The binder covers a surface of helices and loops on the transcription regulator TrmB N-terminal domain-containing protein from a Chthoniobacterales bacterium. The helices present tryptophans, a tyrosine and several charged side chains, while the loops add threonines and a stretch of nonpolar and basic residues.

Target sequence: MSPVIPPSLIEAARSGDVRGANLAVYIELHEWLDAEEYRTVTAWWIADRLKMSARRVYQALDKLHGCGYLAEGKKLGKARTFRLTAPRSRAVQVLECNGLHIS

Starting nanobody (VHH) sequence: QVQLVESGGGLVQPGGSLRLSCAASGSVDSIYAMGWYRQAPGEQRESVASMDIGGNTMYADSVKGRFTISRDNAKNTVALQMNSLKPEDTAVYYCHAYDGDEYTDNQYWGQGTQVTVSS

The two are predicted to dock like this:
């Protein structure tokens, strides 16, 4: 077993825009998601492990998606699906996370 | 509305095995994930294993490699195969189902089944 900290997790931890509960959720998601296939996310499992509400986990998923750390796929029934994104430059991540655009 | 019925608990020696089963009835098409929690006397309830409709499984670190969750969608049943049982696994095991509705957050619980691993 050779634990390697993914570059995307390092970037999120350094970003300043993904902190606290949102970062904790992102760390949990690295155990279950990859950058290739969209998969369902069990919010109640994450909420239980982090001692937060499922609502707060859903809010974290929305923030992480809006900041470009997750891509959202087609639903499986009512279940939302996600994958990790490829790493992006810090400048791009900051713009997406803050809702800024250049035009 | 979902009803959950557990079975399979009992008394077993350390190193033994048990298989828990949970059958769901009612509005079963709404179920997003099914799984198992456990609670020992004086302890907080803890997650043990879960399987969602996408087939993703999740396990507590304390049971990885020893417990296996499986699902029979035709019967709306989840099972927990518990191998290499330890006295620390002694608890009431609860079946849990969750419908995945972000707005209403509906959860369903069974009555629990006792698992006792004699020291």

Every structure and effect on binding described here comes from computation rather than experiment. Numbering is sequential along each chain and follows no antibody scheme.

At the start, the binder's CDR1 and CDR2 meet the target loop from Thr40 to Thr42, with CDR2 also covering target Trp32 and Trp45. CDR3 lies against target Trp44 and Tyr58. Each round alters the working design, meaning the best so far, and is compared with it.

## Round 1

With N56E+Q107F, predicted affinity decreases, and the starting design stays. Binder Asn56 normally hydrogen-bonds to both the backbone and side chain of target Thr40, while binder Gln107 rests on target Trp44. The variant cannot be placed reliably, so its contacts are unknown. Glutamate lacks asparagine's hydrogen-bond donor and may suit the threonine loop less well, though the phenylalanine could also contribute.

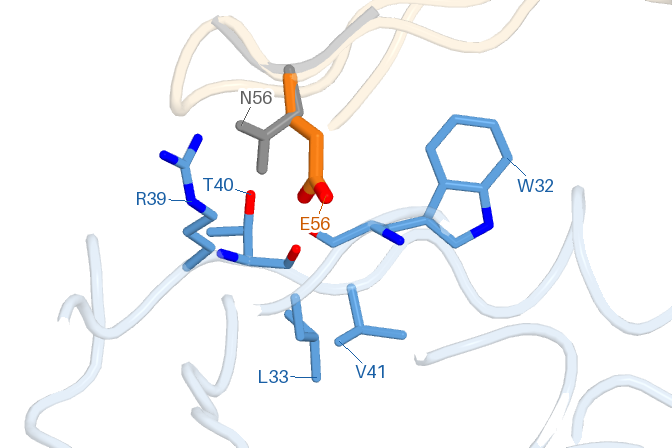
N56E overlaid on the earlier pose near target Thr40 and Val41, with the old side chain gray, the new one orange and target residues blue. In every panel, a dashed line is a polar contact in that particular model; only those that persist from model to model count as bonds in the text.

## Round 2

M58P+Q107H improves predicted binding, and both substitutions are carried forward. Binder Pro58 keeps methionine's contacts with target Trp32 and Trp45 but not Thr42, and His107 has no stable partner where glutamine touched target Trp44. Elsewhere, binder Ala33 and Ser50 settle against target Trp44 and binder Asp52 against target Thr42, while binder Tyr98 loses its hydrogen bond to target Tyr58. Proline's compact ring plausibly suits the tryptophan faces, but neither substitution is tested alone.

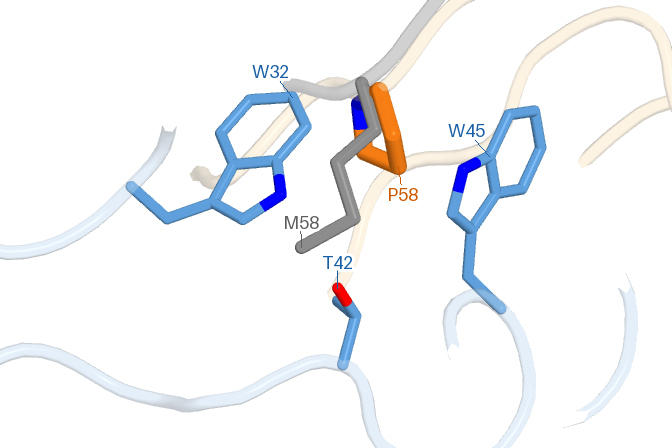
M58P beside target Trp32, Thr42 and Trp45.

## Round 3

Y32F+I53V+D99T+G100H is predicted to bind far worse and is dropped. In the working design, binder Tyr32 hydrogen-bonds to the backbone of target Val41, and binder Ile53 lies against target Leu76 and Ala79. The backbone of binder Asp99 bonds to target Lys78, which Gly100 only grazes. No dependable model of the new complex emerges, but removing the tyrosine hydroxyl and shortening the isoleucine could loosen the hold on both target loops.

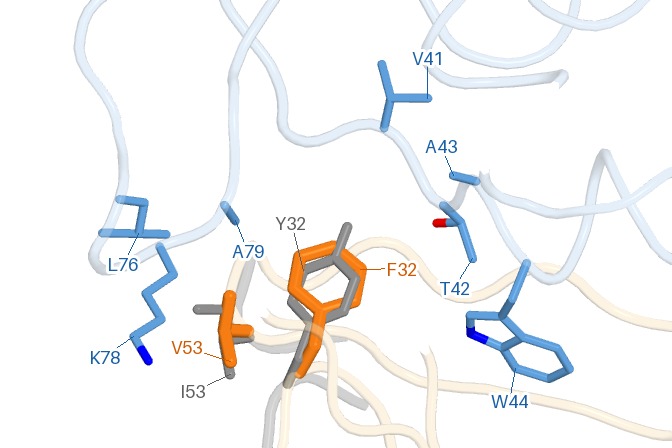
Y32F and I53V near target Val41, Leu76 and Ala79.

## Round 4

Predicted affinity decreases sharply with D99G+D101Y+T104S+D105F, which is discarded. Of these binder positions, only Asp99 has a firm contact beforehand, its backbone bond to target Lys78. Glycine there might make CDR3 too flexible, but the variant's placement is uncertain and the contacts do not explain the loss.

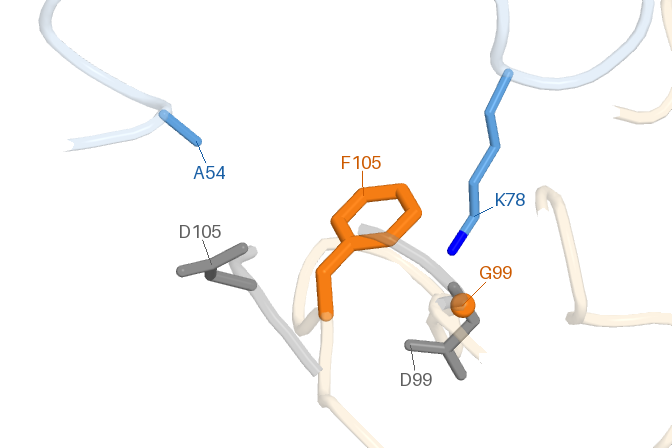
D105F and D99G overlaid on the earlier pose, with target Ala54 and Lys78.

## Round 5

I53W+P58Y+G100F+E102Q greatly reduces predicted binding and is not kept. Binder Ile53 had touched target Leu76 and Ala79, Pro58 the target's Trp32 and Trp45, and Glu102 the target's Arg55 and Tyr58. Adding three aromatic side chains may crowd the interface, although there is no trustworthy pose to confirm this.

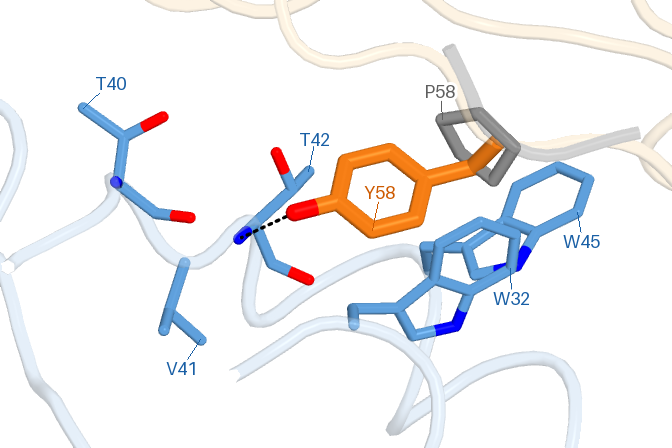
P58Y among target Trp32, Thr42 and Trp45.

## Round 6

The A33G+S50N+T57S+D105E variant is predicted to bind worse and is set aside. Binder Gly33 loses alanine's contact with target Trp44, whereas Asn50 still meets target Trp44 and Trp45, and binder positions 57 and 105 remain peripheral. New hydrogen bonds from binder Asp52 and Tyr98, to target Thr42 and Trp44 respectively, do not compensate. The missing alanine methyl is one possible cause.

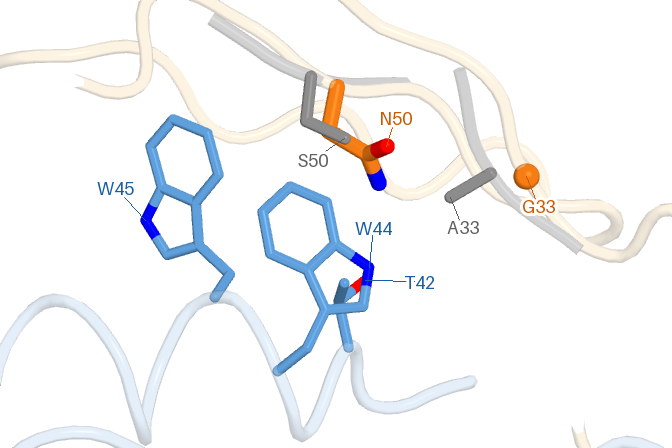
S50N and A33G beside target Thr42, Trp44 and Trp45.

## Round 7

Y98I+Y103D reduces predicted binding, so the working design stands. Binder Ile98 still touches target Trp44, but Asp103 gives up tyrosine's faint contact with target Arg55. A salt bridge from binder Lys64 to target Glu31 also disappears. A branched side chain may cover the flat indole less well than an aromatic ring does.

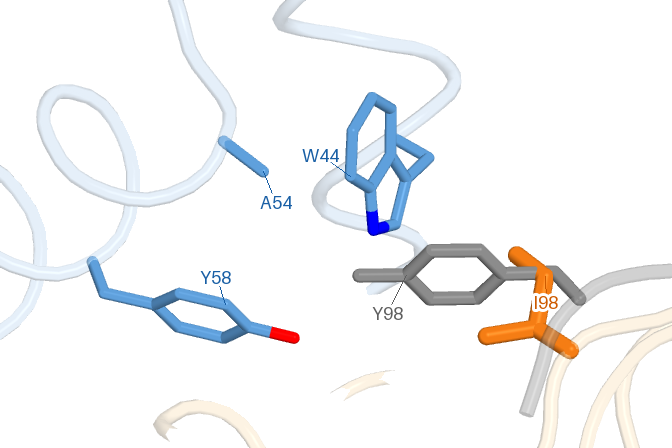
Y98I with target Trp44, Ala54 and Tyr58.

## Round 8

With G54I+P58R+Y98E+D105Y, predicted affinity decreases, and the set is dropped. Each new side chain finds a target partner: Ile54 reaches Leu76, Arg58 hydrogen-bonds to Thr42, Glu98 bonds to the Trp44 backbone, and Tyr105 covers Ala54 and Tyr58. However, the binder shifts, and its Ala33 and Ser50 leave target Trp44. The added contacts may not repay the disturbed fit around that tryptophan.

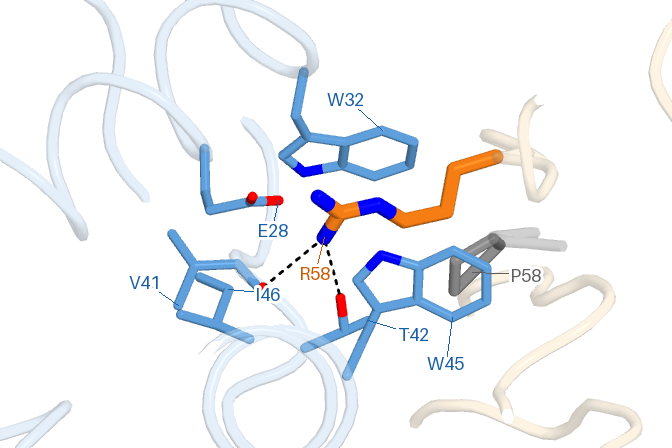
P58R near target Trp32, Thr42 and Trp45.

## Round 9

N56G+P58K+Y98F+E102M is predicted to bind much worse and is discarded. Glycine removes the binder amide that bonded to target Thr40, and lysine brings a charge to where proline met target Trp32 and Trp45. Either could be costly. Without a reliable pose, it is unclear whether binder Phe98 and Met102 keep the earlier packing against target Trp44 and Tyr58.

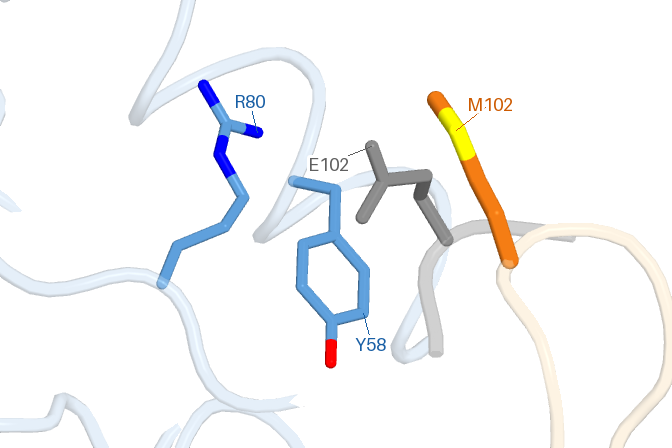
E102M overlaid on the earlier pose, beside target Tyr58 and Arg80.

## Round 10

With Y98F+D101Y+E102Q+D105E, predicted affinity increases greatly, and all four substitutions enter the working design. Binder Phe98 stays on target Trp44 and also reaches target Ala54. Binder Tyr101 lies against target Lys78 and Ala79, where aspartate only skimmed the surface. Binder Gln102 remains on target Tyr58 and trades a backbone bond to target Arg55 for hydrogen bonds to target Asp62 and Arg80. The longer Glu105 now rests on target Ala54 and bonds to its backbone.

In the framework, binder Tyr37 gains hydrogen bonds to target Trp44 and Asp48, while binder Ser47 loses its bond to the latter. Glutamine both donates and accepts hydrogen bonds, which may suit a neighbouring acid and base, and tyrosine offers a broad face to lysine's aliphatic stem. The credit belongs to the whole set, since each member has already appeared in a losing combination.

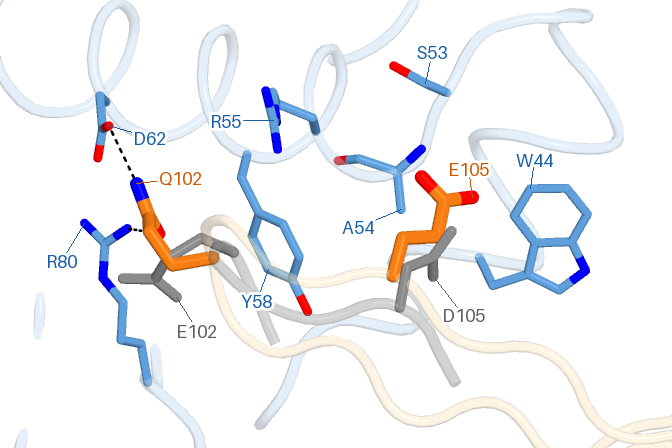
E102Q and D105E with target Ala54, Tyr58, Asp62 and Arg80.

## Round 11

Y32N+D52S strongly reduces predicted binding and is not adopted. Binder Tyr32 had bonded to the target's Val41 backbone and touched its Ala79, while binder Asp52 bonded to target Thr40. Both replacements are polar but shorter, so they may fail to span those gaps. The new contacts cannot be modelled with confidence.

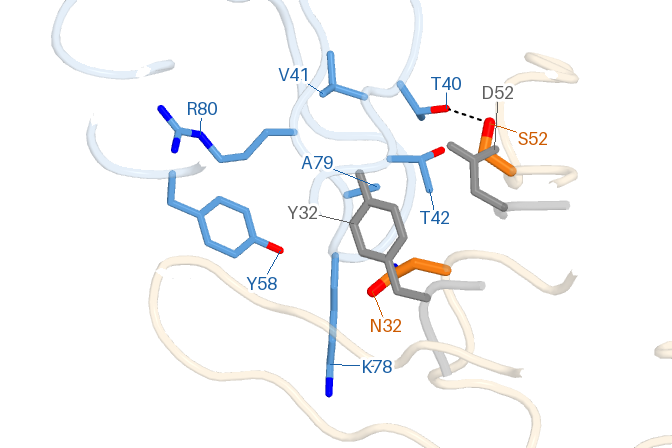
Y32N and D52S near target Thr40, Val41 and Ala79.

## Round 12

S50Q+P58Y+G100T+Y103G is predicted to bind far worse and is dropped. Binder Ser50 and Pro58 had shared target Trp45, and the backbone of binder Gly100 had bonded to target Tyr58. The variant has no well-defined pose. Larger residues may crowd the tryptophan, and moving a glycine within CDR3 could reshape that loop.

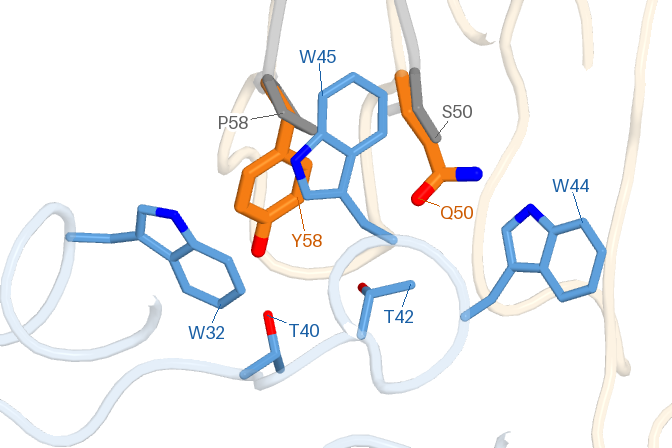
P58Y and S50Q beside target Trp32, Trp44 and Trp45.

## Round 13

Predicted affinity decreases steeply with Y32F+I53V+G54N+N56S, leaving the working design in place. Though mostly conservative, these substitutions remove the binder hydroxyl and amide that bonded to target Val41 and Thr40, and trim a side chain resting on target Ala79. A weaker hold on the threonine loop is plausible, but no dependable pose is available to check.

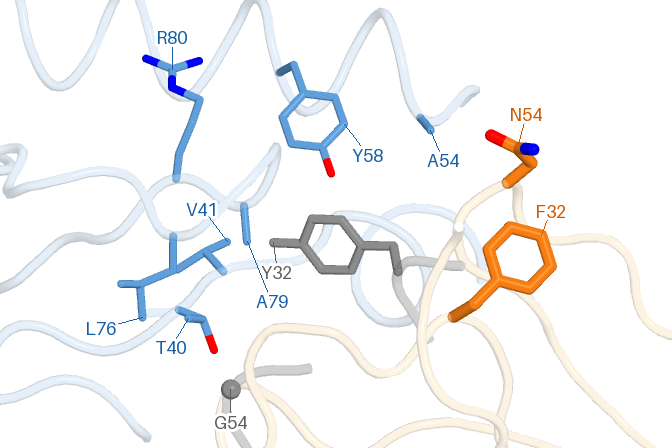
Y32F and G54N with target Thr40, Val41, Leu76 and Ala79.

## Round 14

Y32Q+N56I+F98Y+Y101D reduces predicted binding and is not retained. Binder Gln32 engages target Lys78 and the Ala79 backbone instead of Val41. Binder Ile56 exchanges the bonds to target Thr40 for packing against target Trp32 and Arg39. The two reversions cost binder position 98 its contact with target Ala54, and position 101 its packing against target Lys78 and Ala79. The new contacts apparently cannot offset these combined losses.

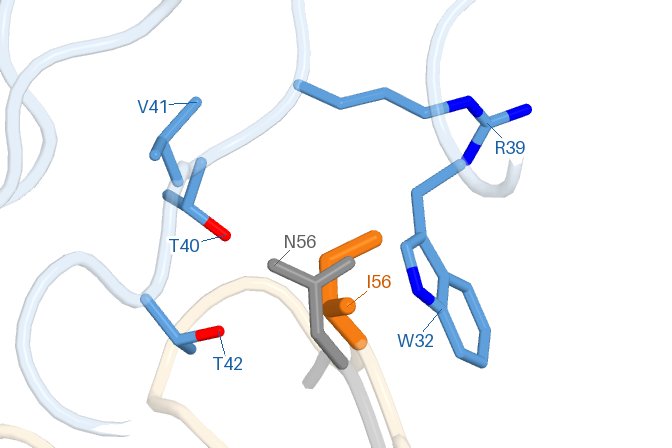
N56I near target Trp32, Arg39 and Thr40.

## Round 15

Y32N+N56I+Y101D+Q102E is predicted to bind much worse and is discarded. Binder Asn32 and Asp101 hardly reach the target, and Ile56 again meets target Trp32 and Arg39 instead of Thr40. Binder Glu102 keeps its contact with target Tyr58 but loses the bonds to target Asp62 and Arg80. Repulsion from that aspartate could explain a preference for glutamine, although the other substitutions may contribute just as much.

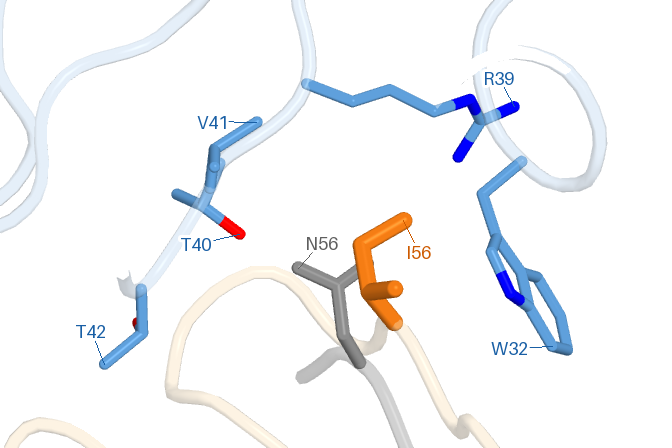
N56I alongside target Trp32 and the stretch from Arg39 to Thr42.

## Round 16

With S50D+P58D, predicted binding is greatly reduced, and neither substitution is kept. Both original binder residues touched target Trp45, with Pro58 also covering target Trp32 and Thr42. The variant cannot be positioned reliably, but burying two carboxylates against aromatic rings would probably carry a heavy desolvation cost.

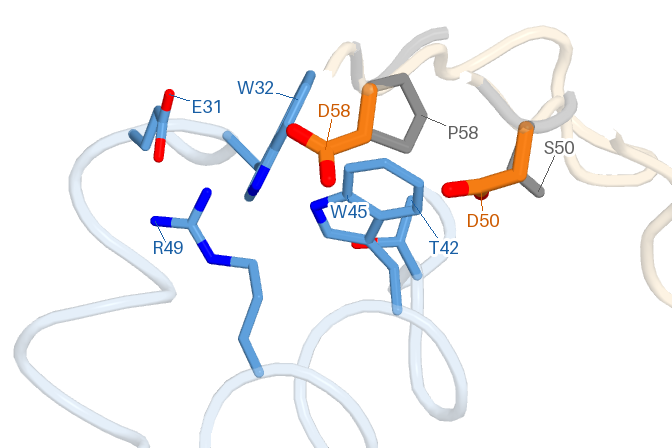
P58D and S50D overlaid on the earlier pose, near target Trp32 and Trp45.

## Round 17

D52N+G54L+F98Y+Y103F brings a large decrease in predicted affinity and is set aside. Binder Asp52 had bonded to target Thr40, and Phe98 had bridged target Trp44 and Ala54, while the other two positions were marginal. Altered hydrogen bonding at binder position 52 or the restored hydroxyl at 98 might matter, but the pose is too uncertain to tell.

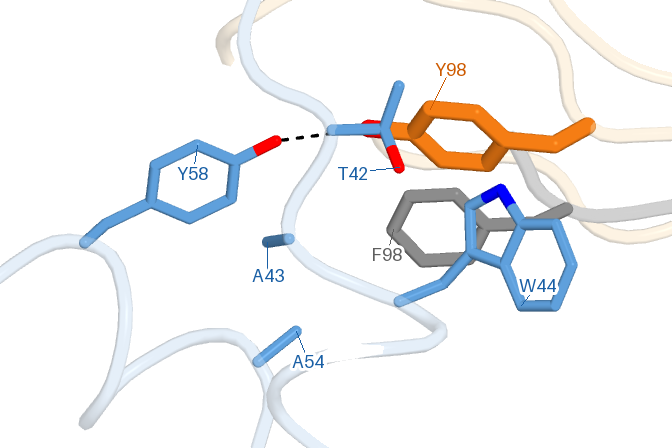
F98Y with target Trp44, Ala54 and Tyr58.

## Round 18

H96I+H107W is predicted to bind far worse and is dropped. Both new binder residues touch target Trp44, as the histidines did. However, binder Tyr37 loses its hydrogen bond to that tryptophan, and binder Asn56 and Pro58 come away from target Thr42, even as binder Ser47 gains contacts. More hydrophobic bulk here seems to disturb the fit elsewhere.

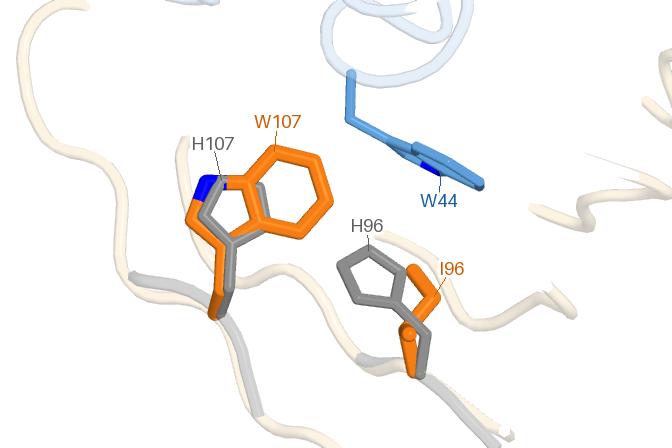
H96I and H107W around target Trp44.

## The final design

The best design overall comes from round 10 and carries M58P+Y98F+D101Y+E102Q+D105E+Q107H. It is predicted to bind far better than the start, with moderate confidence in the modelled interface.

Final sequence: QVQLVESGGGLVQPGGSLRLSCAASGSVDSIYAMGWYRQAPGEQRESVASMDIGGNTPYADSVKGRFTISRDNAKNTVALQMNSLKPEDTAVYYCHAFDGYQYTENHYWGQGTQVTVSS

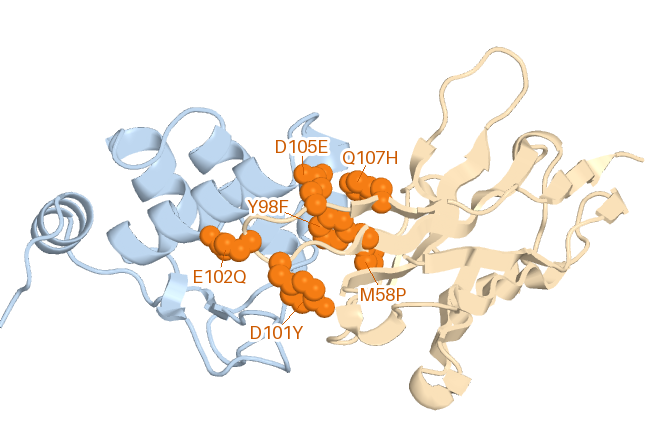
The final complex, with the target pale blue, the binder pale orange and side chains that differ from the start as orange spheres.

## What this target wants

Because substitutions always come in groups, preferences at single positions are inferences. Along the target's Thr40 and Val41, the predictions favor hydrogen bonds from binder Tyr32, Asp52 and Asn56; every variant altering any of them fares worse. Around target Trp32 and Trp45, they favor compact, uncharged binder residues, Ser50 and Pro58. Target Trp44 is best served by binder Tyr37, Phe98, His96 and His107.

In the rest of CDR3, the predictions favor an aromatic residue at 101 against target Lys78 and Ala79, a neutral amide at 102 for target Asp62 and Arg80, and glutamate's reach at 105 toward target Ala54. They argue against stripping the polar contacts from the threonine loop, placing charge or bulk at binder positions 50 and 58, and replacing both histidines with hydrophobic residues.